Design review: a minibinder against a Bacillales phage tail protein

The target is a phage tail protein from Bacillales, or possibly one domain of it. Its site spans several strands, adjoining loops and a short helix near the C-terminus. The binder is a helical miniprotein of 76 residues.

Target sequence: MHETLLIKHAVGGRTFVDSDHQQVTYQAEPAEGNRWSFEVQNPPEKELEELLKWRSELNVFLFRHYGEEQPTVKIWFYVQDDTVKYDKAKHTLTFAARSSIEYVPQQFGYKL

Starting binder: SLRRDIEEFARILSSGSASESELRRRLKRILRKYGYRVNADPLFELAMEFVEFFRKDGKNAAKTVAEIMLEVLEAF

In silico complex, binder last:
């Protein structure tokens, strides 16, 4: 299983964080009620100002790739904008999601 | 374009101004127009799940819904 973190602006789809194309690491921990907490290490500095400016309009995803054994599972997260914080000394972005929606794109294709 | 059509669909869905049957028919038309082999009904239900979720906060879901729908369609 390979997992990708994406943080995008909901308007226009600008990508702020993409763990497949950037030197970022992250931890995502589930909690009760579909809540989640996120820590992102070394987010791209050039994107930080805009990410924080638009913190109430973020789309956050985890894509879980399983190769050929099963379809990719995608999870969208509803970020609580008042939880989005950046610690400059630690180069760490943190936020919480109040809920999540899991979906599997291949399940929408026509079947026999 | 597909993006424009999906964005307009999402705006109408989020507004609550059109009937569910009209919206399902509109989505089927879009998928046929661009040649997608995708079941419109479960895609519609996913989109509605997002709309209902955002309505609890009094926020407009349209842009997020459009992006999710486009993400699903990229798989085909």
């Amino acid at each position: 299983m390979h997992e990708t973190l994406l943080i995008k602006h909901a308007v226009g789809g600008r990508t702020f964080v993409d763990s497949d194309h950037q030197q970022v690491t992250y931890q995502a921990e589930p909690a009760e009620g579909n809540r989640w907490s996120f820590e992102v290490q070394n987010p791209p500095e050039k994107e930080l100002e805009e990410l924080l400016k638009w913190r109430s309009e973020l789309n956050v995803f985890l894509f879980r790739h399983y190769g050929e054994e099963q379809p990719t599972v995608k999870i969208w997260f509803y970020v609580q904008d008042d939880t989005v914080k950046y610690d400059k000394a630690k180069h760490t972005l943190t936020f919480a999601a109040r809920s999540s929606i899991e979906y599997v794109p291949q399940q929408f294709g026509y079947k026999l | 374009s597909l993006r424009r059509d999906i964005e307009e669909f999402a705006r109408i869905l989020s507004s609550g101004s059109a009937s569910e049957s009209e919206l399902r028919r509109r989505l089927k038309r879009i998928l046929r127009k661009y040649g997608y082999r995708v079941n419109a009904d479960p895609l519609f239900e996913l989109a509605m799940e997002f709309v209902e979720f955002f309505r609890k906060d009094g926020k407009n879901a349209a842009k997020t819904v459009a992006e999710i729908m486009l993400e699903v369609l990229e798989a085909f």

At the start, binder helices 3 and 4 cover the target's aromatic Phe61, Trp76, Tyr78, Tyr103 and Phe108, while a binder loop runs alongside target residues 108 to 110. Nothing here is measured in a lab: the structures are predicted, and each outcome reflects how the model scores the interface.

1. P42A with E71R ranks lower than the start, which remains the working design. The binder's Pro42 rests on target Phe108, and its Glu71 touches target Phe63 and forms a salt bridge with Lys74. The candidate cannot be placed reliably, so its contacts are unknown. Arginine plausibly repels that lysine, but losing the proline may also matter.

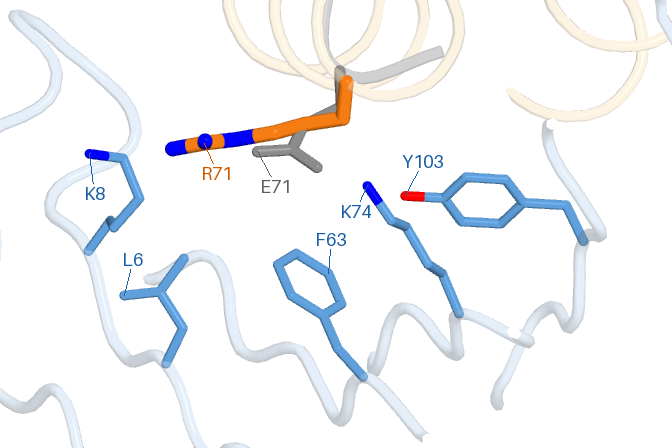
E71R near target Phe63, Lys74 and Tyr103, with the old side chain gray, the new one orange and target residues blue. The close-ups each come from a single predicted structure, whose polar contacts are dashed; the text goes by what most predictions agree on, which may be fewer bonds.

2. K59S comes out behind in the prediction. The binder's Lys59 sits in a loop and only grazes target Ser56, Tyr78 and Asp81. The model is unsure how the serine candidate docks, and such marginal contacts do not explain the loss.

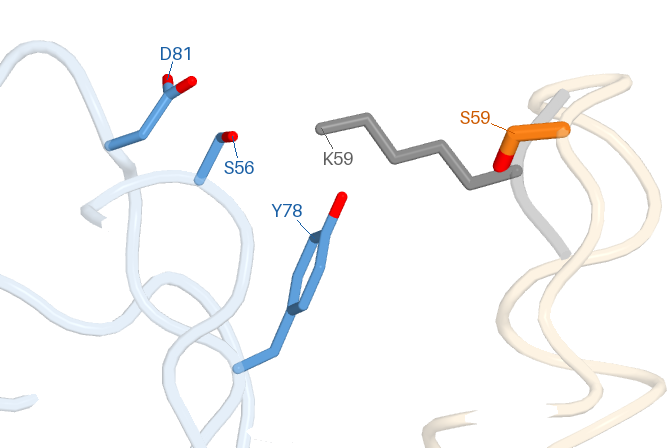
K59S beside target Ser56, Tyr78 and Asp81.

3. E67I is predicted to be deleterious. Glu67, on binder helix 4, lies just within reach of target Lys8 and Gly13. No dependable complex emerges with isoleucine. Removing a negative charge near the lysine may be the cost, though the original contact is faint.

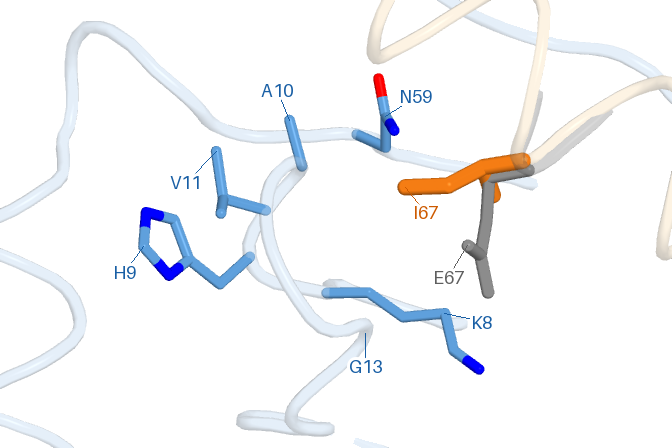
E67I with target Lys8, Gly13 and Asn59.

4. With E71D, the modelled interaction gets much stronger, and this candidate becomes the working design. The binder's Asp71 keeps the salt bridge to target Lys74, lies against that lysine instead of Phe63, and adds a hydrogen bond to target Tyr103. Shortening the side chain by one methylene appears to put the carboxylate where it can serve both partners.

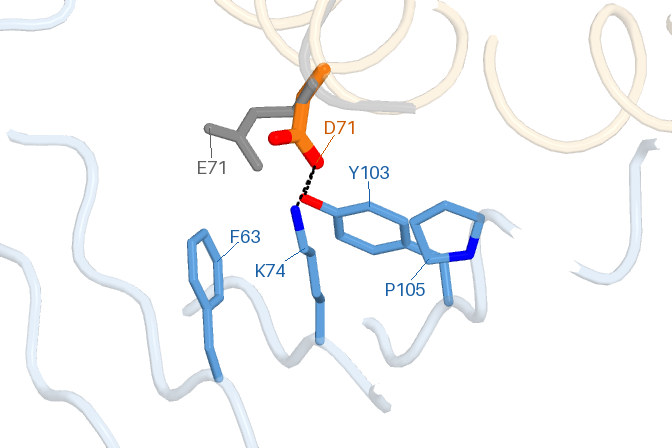
E71D among target Phe63, Lys74 and Tyr103.

5. V72K ranks far lower than the working design. Val72, on binder helix 4, nestles among target Tyr103, Pro105 and Phe108. The lysine candidate has no trustworthy placement, but the likely problem is burying a long, charged side chain among largely nonpolar rings.

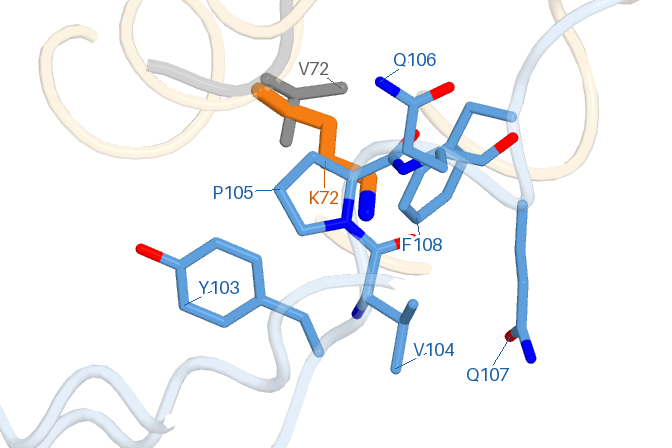
V72K, overlaid on the earlier design's pose, near target Tyr103, Pro105 and Phe108.

6. V38L with F54I is far inferior by the score. In the binder loop, Leu38 meets target Phe108 as valine does. On binder helix 3, Phe54 touches target Trp76 and Tyr78, whereas Ile54 reaches only the tryptophan. The binder also shifts, and its Arg37 loses a backbone hydrogen bond to target Tyr110. Either the bulkier loop residue or the missing ring could be responsible.

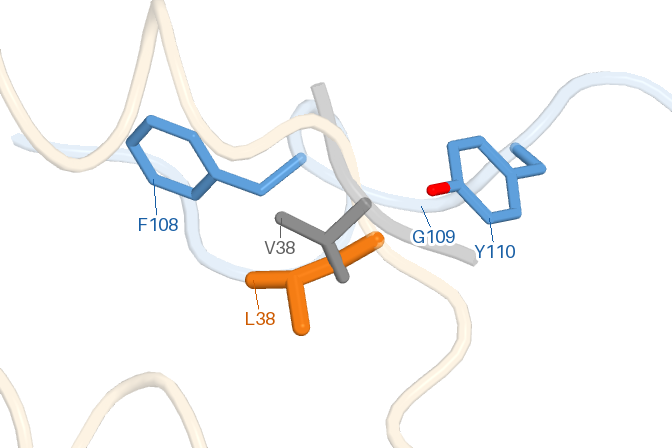
V38L alongside target Phe108, Gly109 and Tyr110.

7. N39W is predicted to be neutral and is not kept. Either residue at this binder loop position makes a backbone hydrogen bond with target Phe108 and leans on Tyr110. Tryptophan also spreads over target Phe108 and Gly109. Elsewhere, binder Phe76 gains contact with target Tyr110, while binder Thr64 loses target Trp76. The extra surface brings no net gain, suggesting that position 39 works mainly through its backbone.

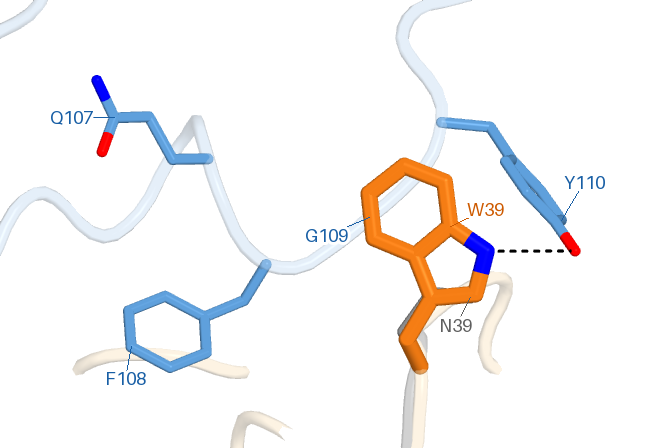
N39W next to target Phe108, Gly109 and Tyr110.

8. F54M with I68Y comes out far behind in the prediction. The binder's Met54 preserves contact with target Trp76 and Tyr78. On binder helix 4, Ile68 touches target Phe61 and Tyr103, but Tyr68 retains only the latter. New contacts from binder Leu43 to target Phe108 and binder Lys59 to target Tyr78 do not compensate. Tyrosine may fit poorly here, or flexible methionine may be a poor substitute for a ring.

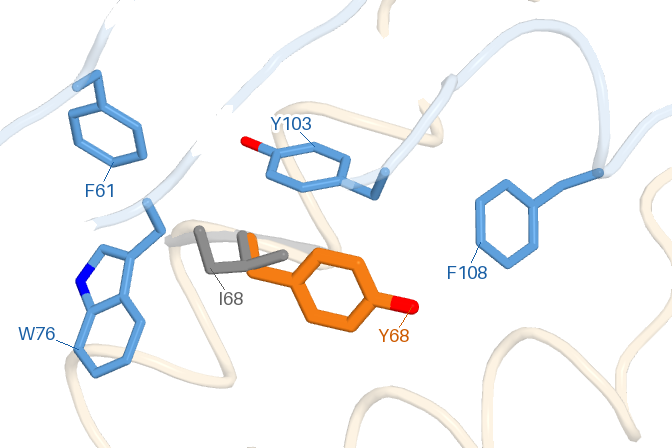
I68Y with target Phe61, Trp76, Tyr103 and Phe108.

9. With N39V and T64Q, the modelled interaction gets much weaker. In the working design, Asn39 pairs with the backbone of target Phe108, and Thr64 on helix 4 hydrogen-bonds to target Asn59 and touches Trp76. The candidate's docking is uncertain. Since position 39 tolerates tryptophan, suspicion falls on the longer glutamine, although branched valine could also distort the loop.

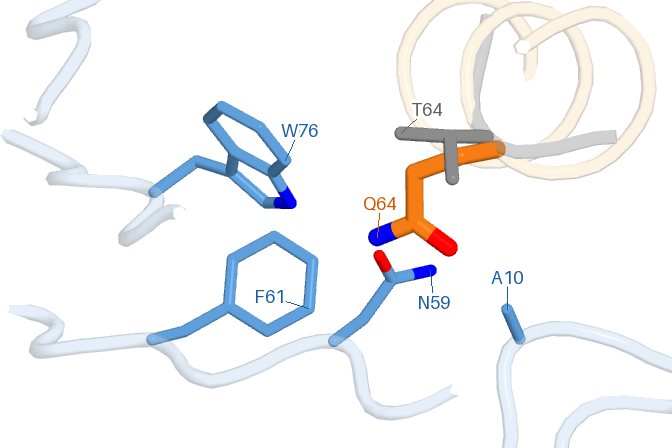
T64Q, superimposed on the earlier design's pose, near target Asn59, Phe61 and Trp76.

10. N39D with F76N ranks level with the working design, which stays unchanged. The binder's Asp39 reproduces the asparagine's contacts. At the binder's C-terminus, Phe76 lies against target Pro105, Gln106 and Gly109, while Asn76 instead hydrogen-bonds to the backbone of Pro105 and Gly109. Binder Leu43 also reaches target Phe108. Polar bonds may be making up for the lost ring.

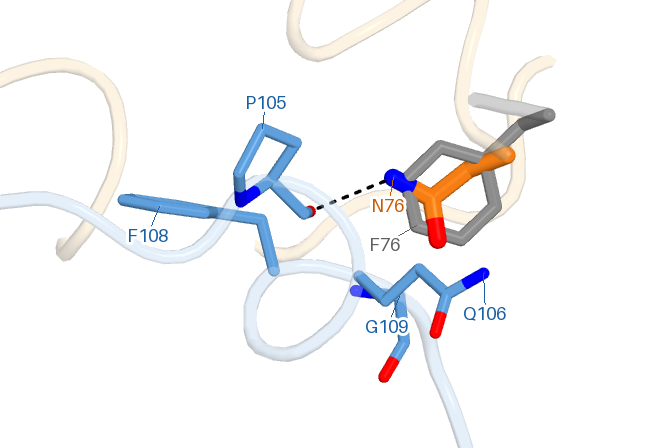
F76N beside target Pro105, Gln106 and Gly109.

11. F76L is inferior by the score. The binder's Leu76 keeps contact with target Gly109 but gives up Pro105 and Gln106. Leucine probably falls short because it offers neither phenylalanine's broad face nor asparagine's side-chain hydrogen bonds.

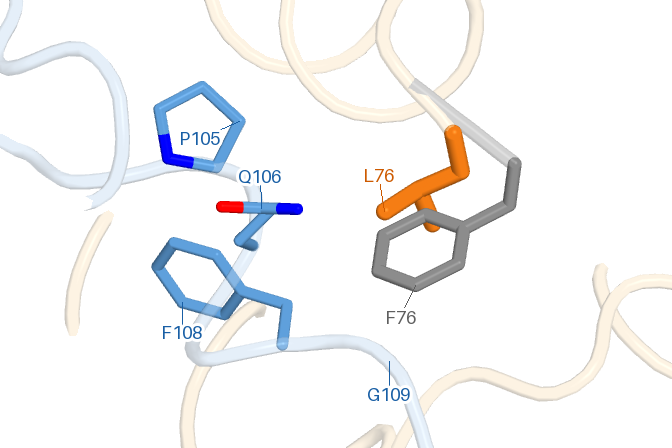
F76L beside target Pro105, Gln106 and Gly109.

12. K63P with F76N comes out ahead in the prediction, and both edits enter the working design. Pro63, early in binder helix 4, touches target Val11 as the lysine does. Binder Asn76 trades the ring's contacts for a hydrogen bond to the backbone of target Pro105, and binder Leu43 again meets target Phe108. Comparison with candidate 10 hints that replacing Lys63 helps, but neither edit is tested alone.

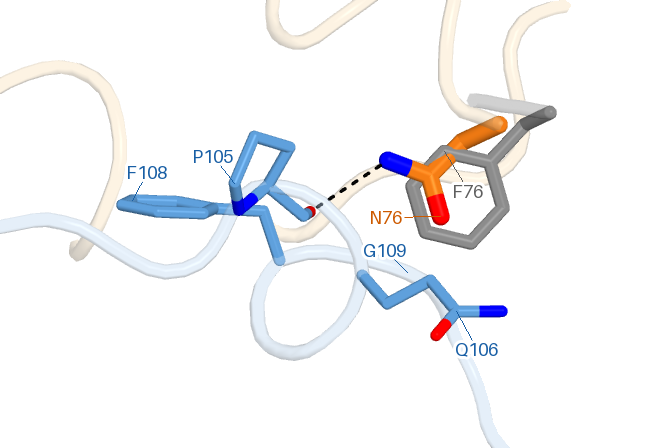
F76N near target Pro105, Gln106, Phe108 and Gly109.

13. L46I leaves the modelled interaction about as strong and is not carried forward. Both isomers reach from binder helix 3 to target Tyr103 and Phe108, although binder Leu43 loses its contact with the latter. This patch seems to accept either branching pattern.

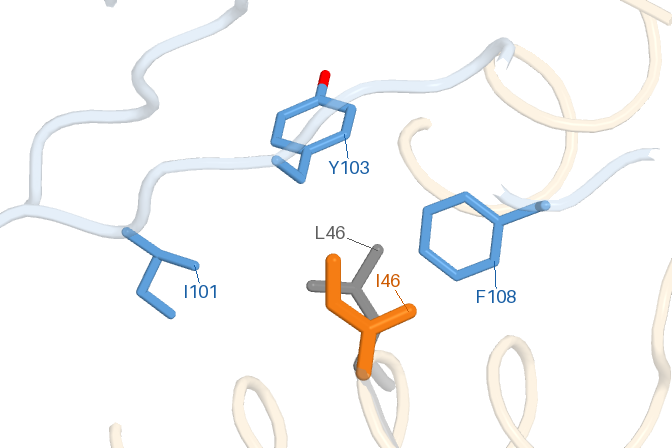
L46I facing target Ile101, Tyr103 and Phe108.

14. F53E ranks far higher and joins the working design. Phe53, on binder helix 3, lies against target Ser99 and Ile101. Glu53 instead forms a salt bridge and a backbone hydrogen bond with target Arg98, hydrogen-bonds to Ser99 and touches Tyr78. Binder Lys56 also gains contact with target Arg98, and binder Glu67 hydrogen-bonds to target Asn59. This part of the site is polar, so a carboxylate probably satisfies groups that a phenyl ring can only cover.

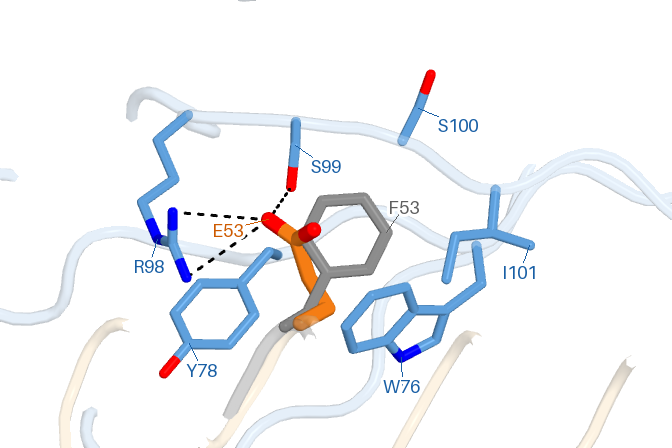
F53E with target Tyr78, Arg98, Ser99 and Ile101.

15. N39D with V72I is equivalent by the score, and neither edit is kept. The binder's Ile72 holds the valine's contacts with target Tyr103, Pro105 and Phe108. Its Asp39 keeps the backbone pairing with target Phe108 but loses a side-chain hydrogen bond to it. Binder Glu53 gains target Trp76, while binder Glu67 loses its bonds to target Lys8 and Asn59, and binder Asp71 sits less snugly against target Lys74. Preserving the nonpolar fit and backbone pairing may be enough to absorb these changes.

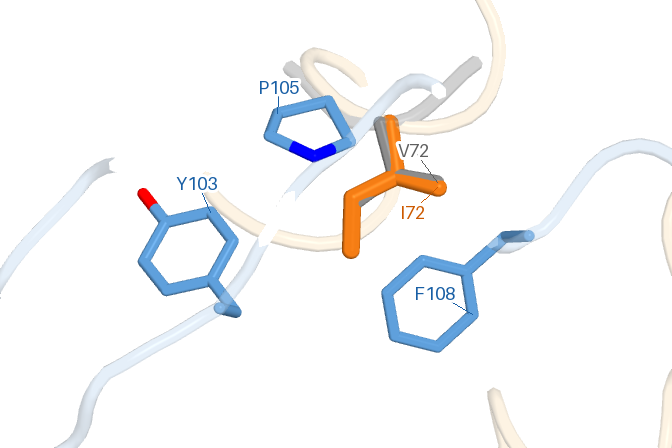
V72I among target Tyr103, Pro105 and Phe108.

16. P63Y comes out even in the prediction, so proline stays. The binder's Pro63 touches target Ala10 and Val11, and Tyr63 touches only the valine. That such different residues rank alike argues against a special role for proline's rigidity.

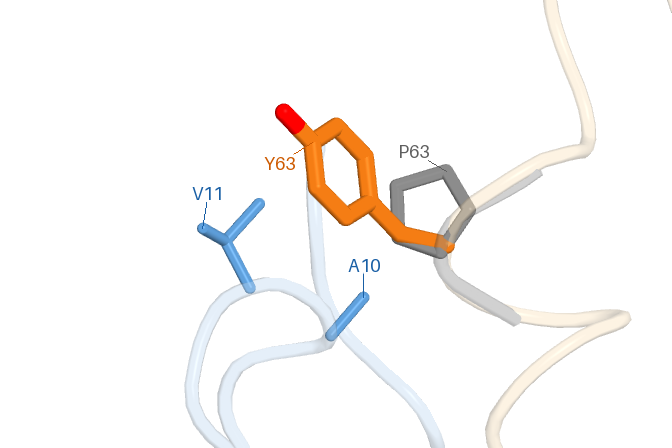
P63Y next to target Ala10 and Val11.

The best design overall is candidate 14, which carries F53E, K63P, E71D and F76N. It ranks far higher than the start, and its interface is predicted with confidence.

Final binder: SLRRDIEEFARILSSGSASESELRRRLKRILRKYGYRVNADPLFELAMEFVEEFRKDGKNAAPTVAEIMLDVLEAN

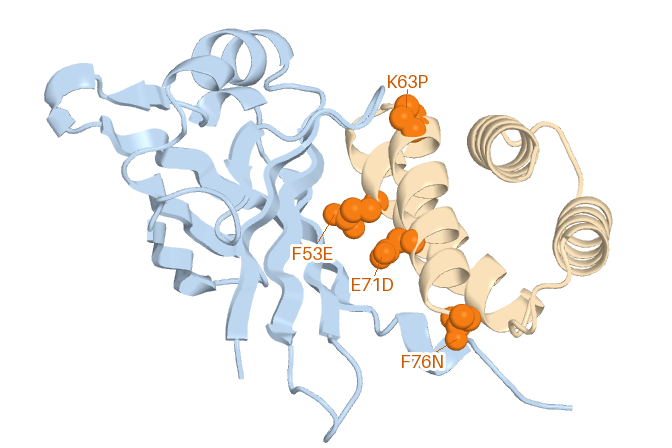
The final complex, with the target pale blue, the binder pale orange and side chains that differ from the start as orange spheres.

The predictions favor a nonpolar center flanked by acidic side chains. The clearest evidence is for binder Asp71 against target Lys74 and Tyr103, and binder Glu53 against target Arg98 and Ser99. Between them, the favored binder has leucine or isoleucine at 46 and valine or isoleucine at 72, facing target Tyr103 and Phe108. It also keeps Phe54 over target Trp76 and Tyr78, Ile68 against target Phe61, and Thr64 bonded to target Asn59, though these three are tested only in paired edits, as are binder Val38 and Pro42.

Binder residues 37 and 39 pair with the target's backbone, and the side chains at 39 and 63 have some latitude. Binder position 76 suits either a phenyl ring or a hydrogen-bonding asparagine. The predictions disfavor lysine at binder position 72, leucine at 76, isoleucine at 67, serine at 59 and, less certainly, a positive charge at 71.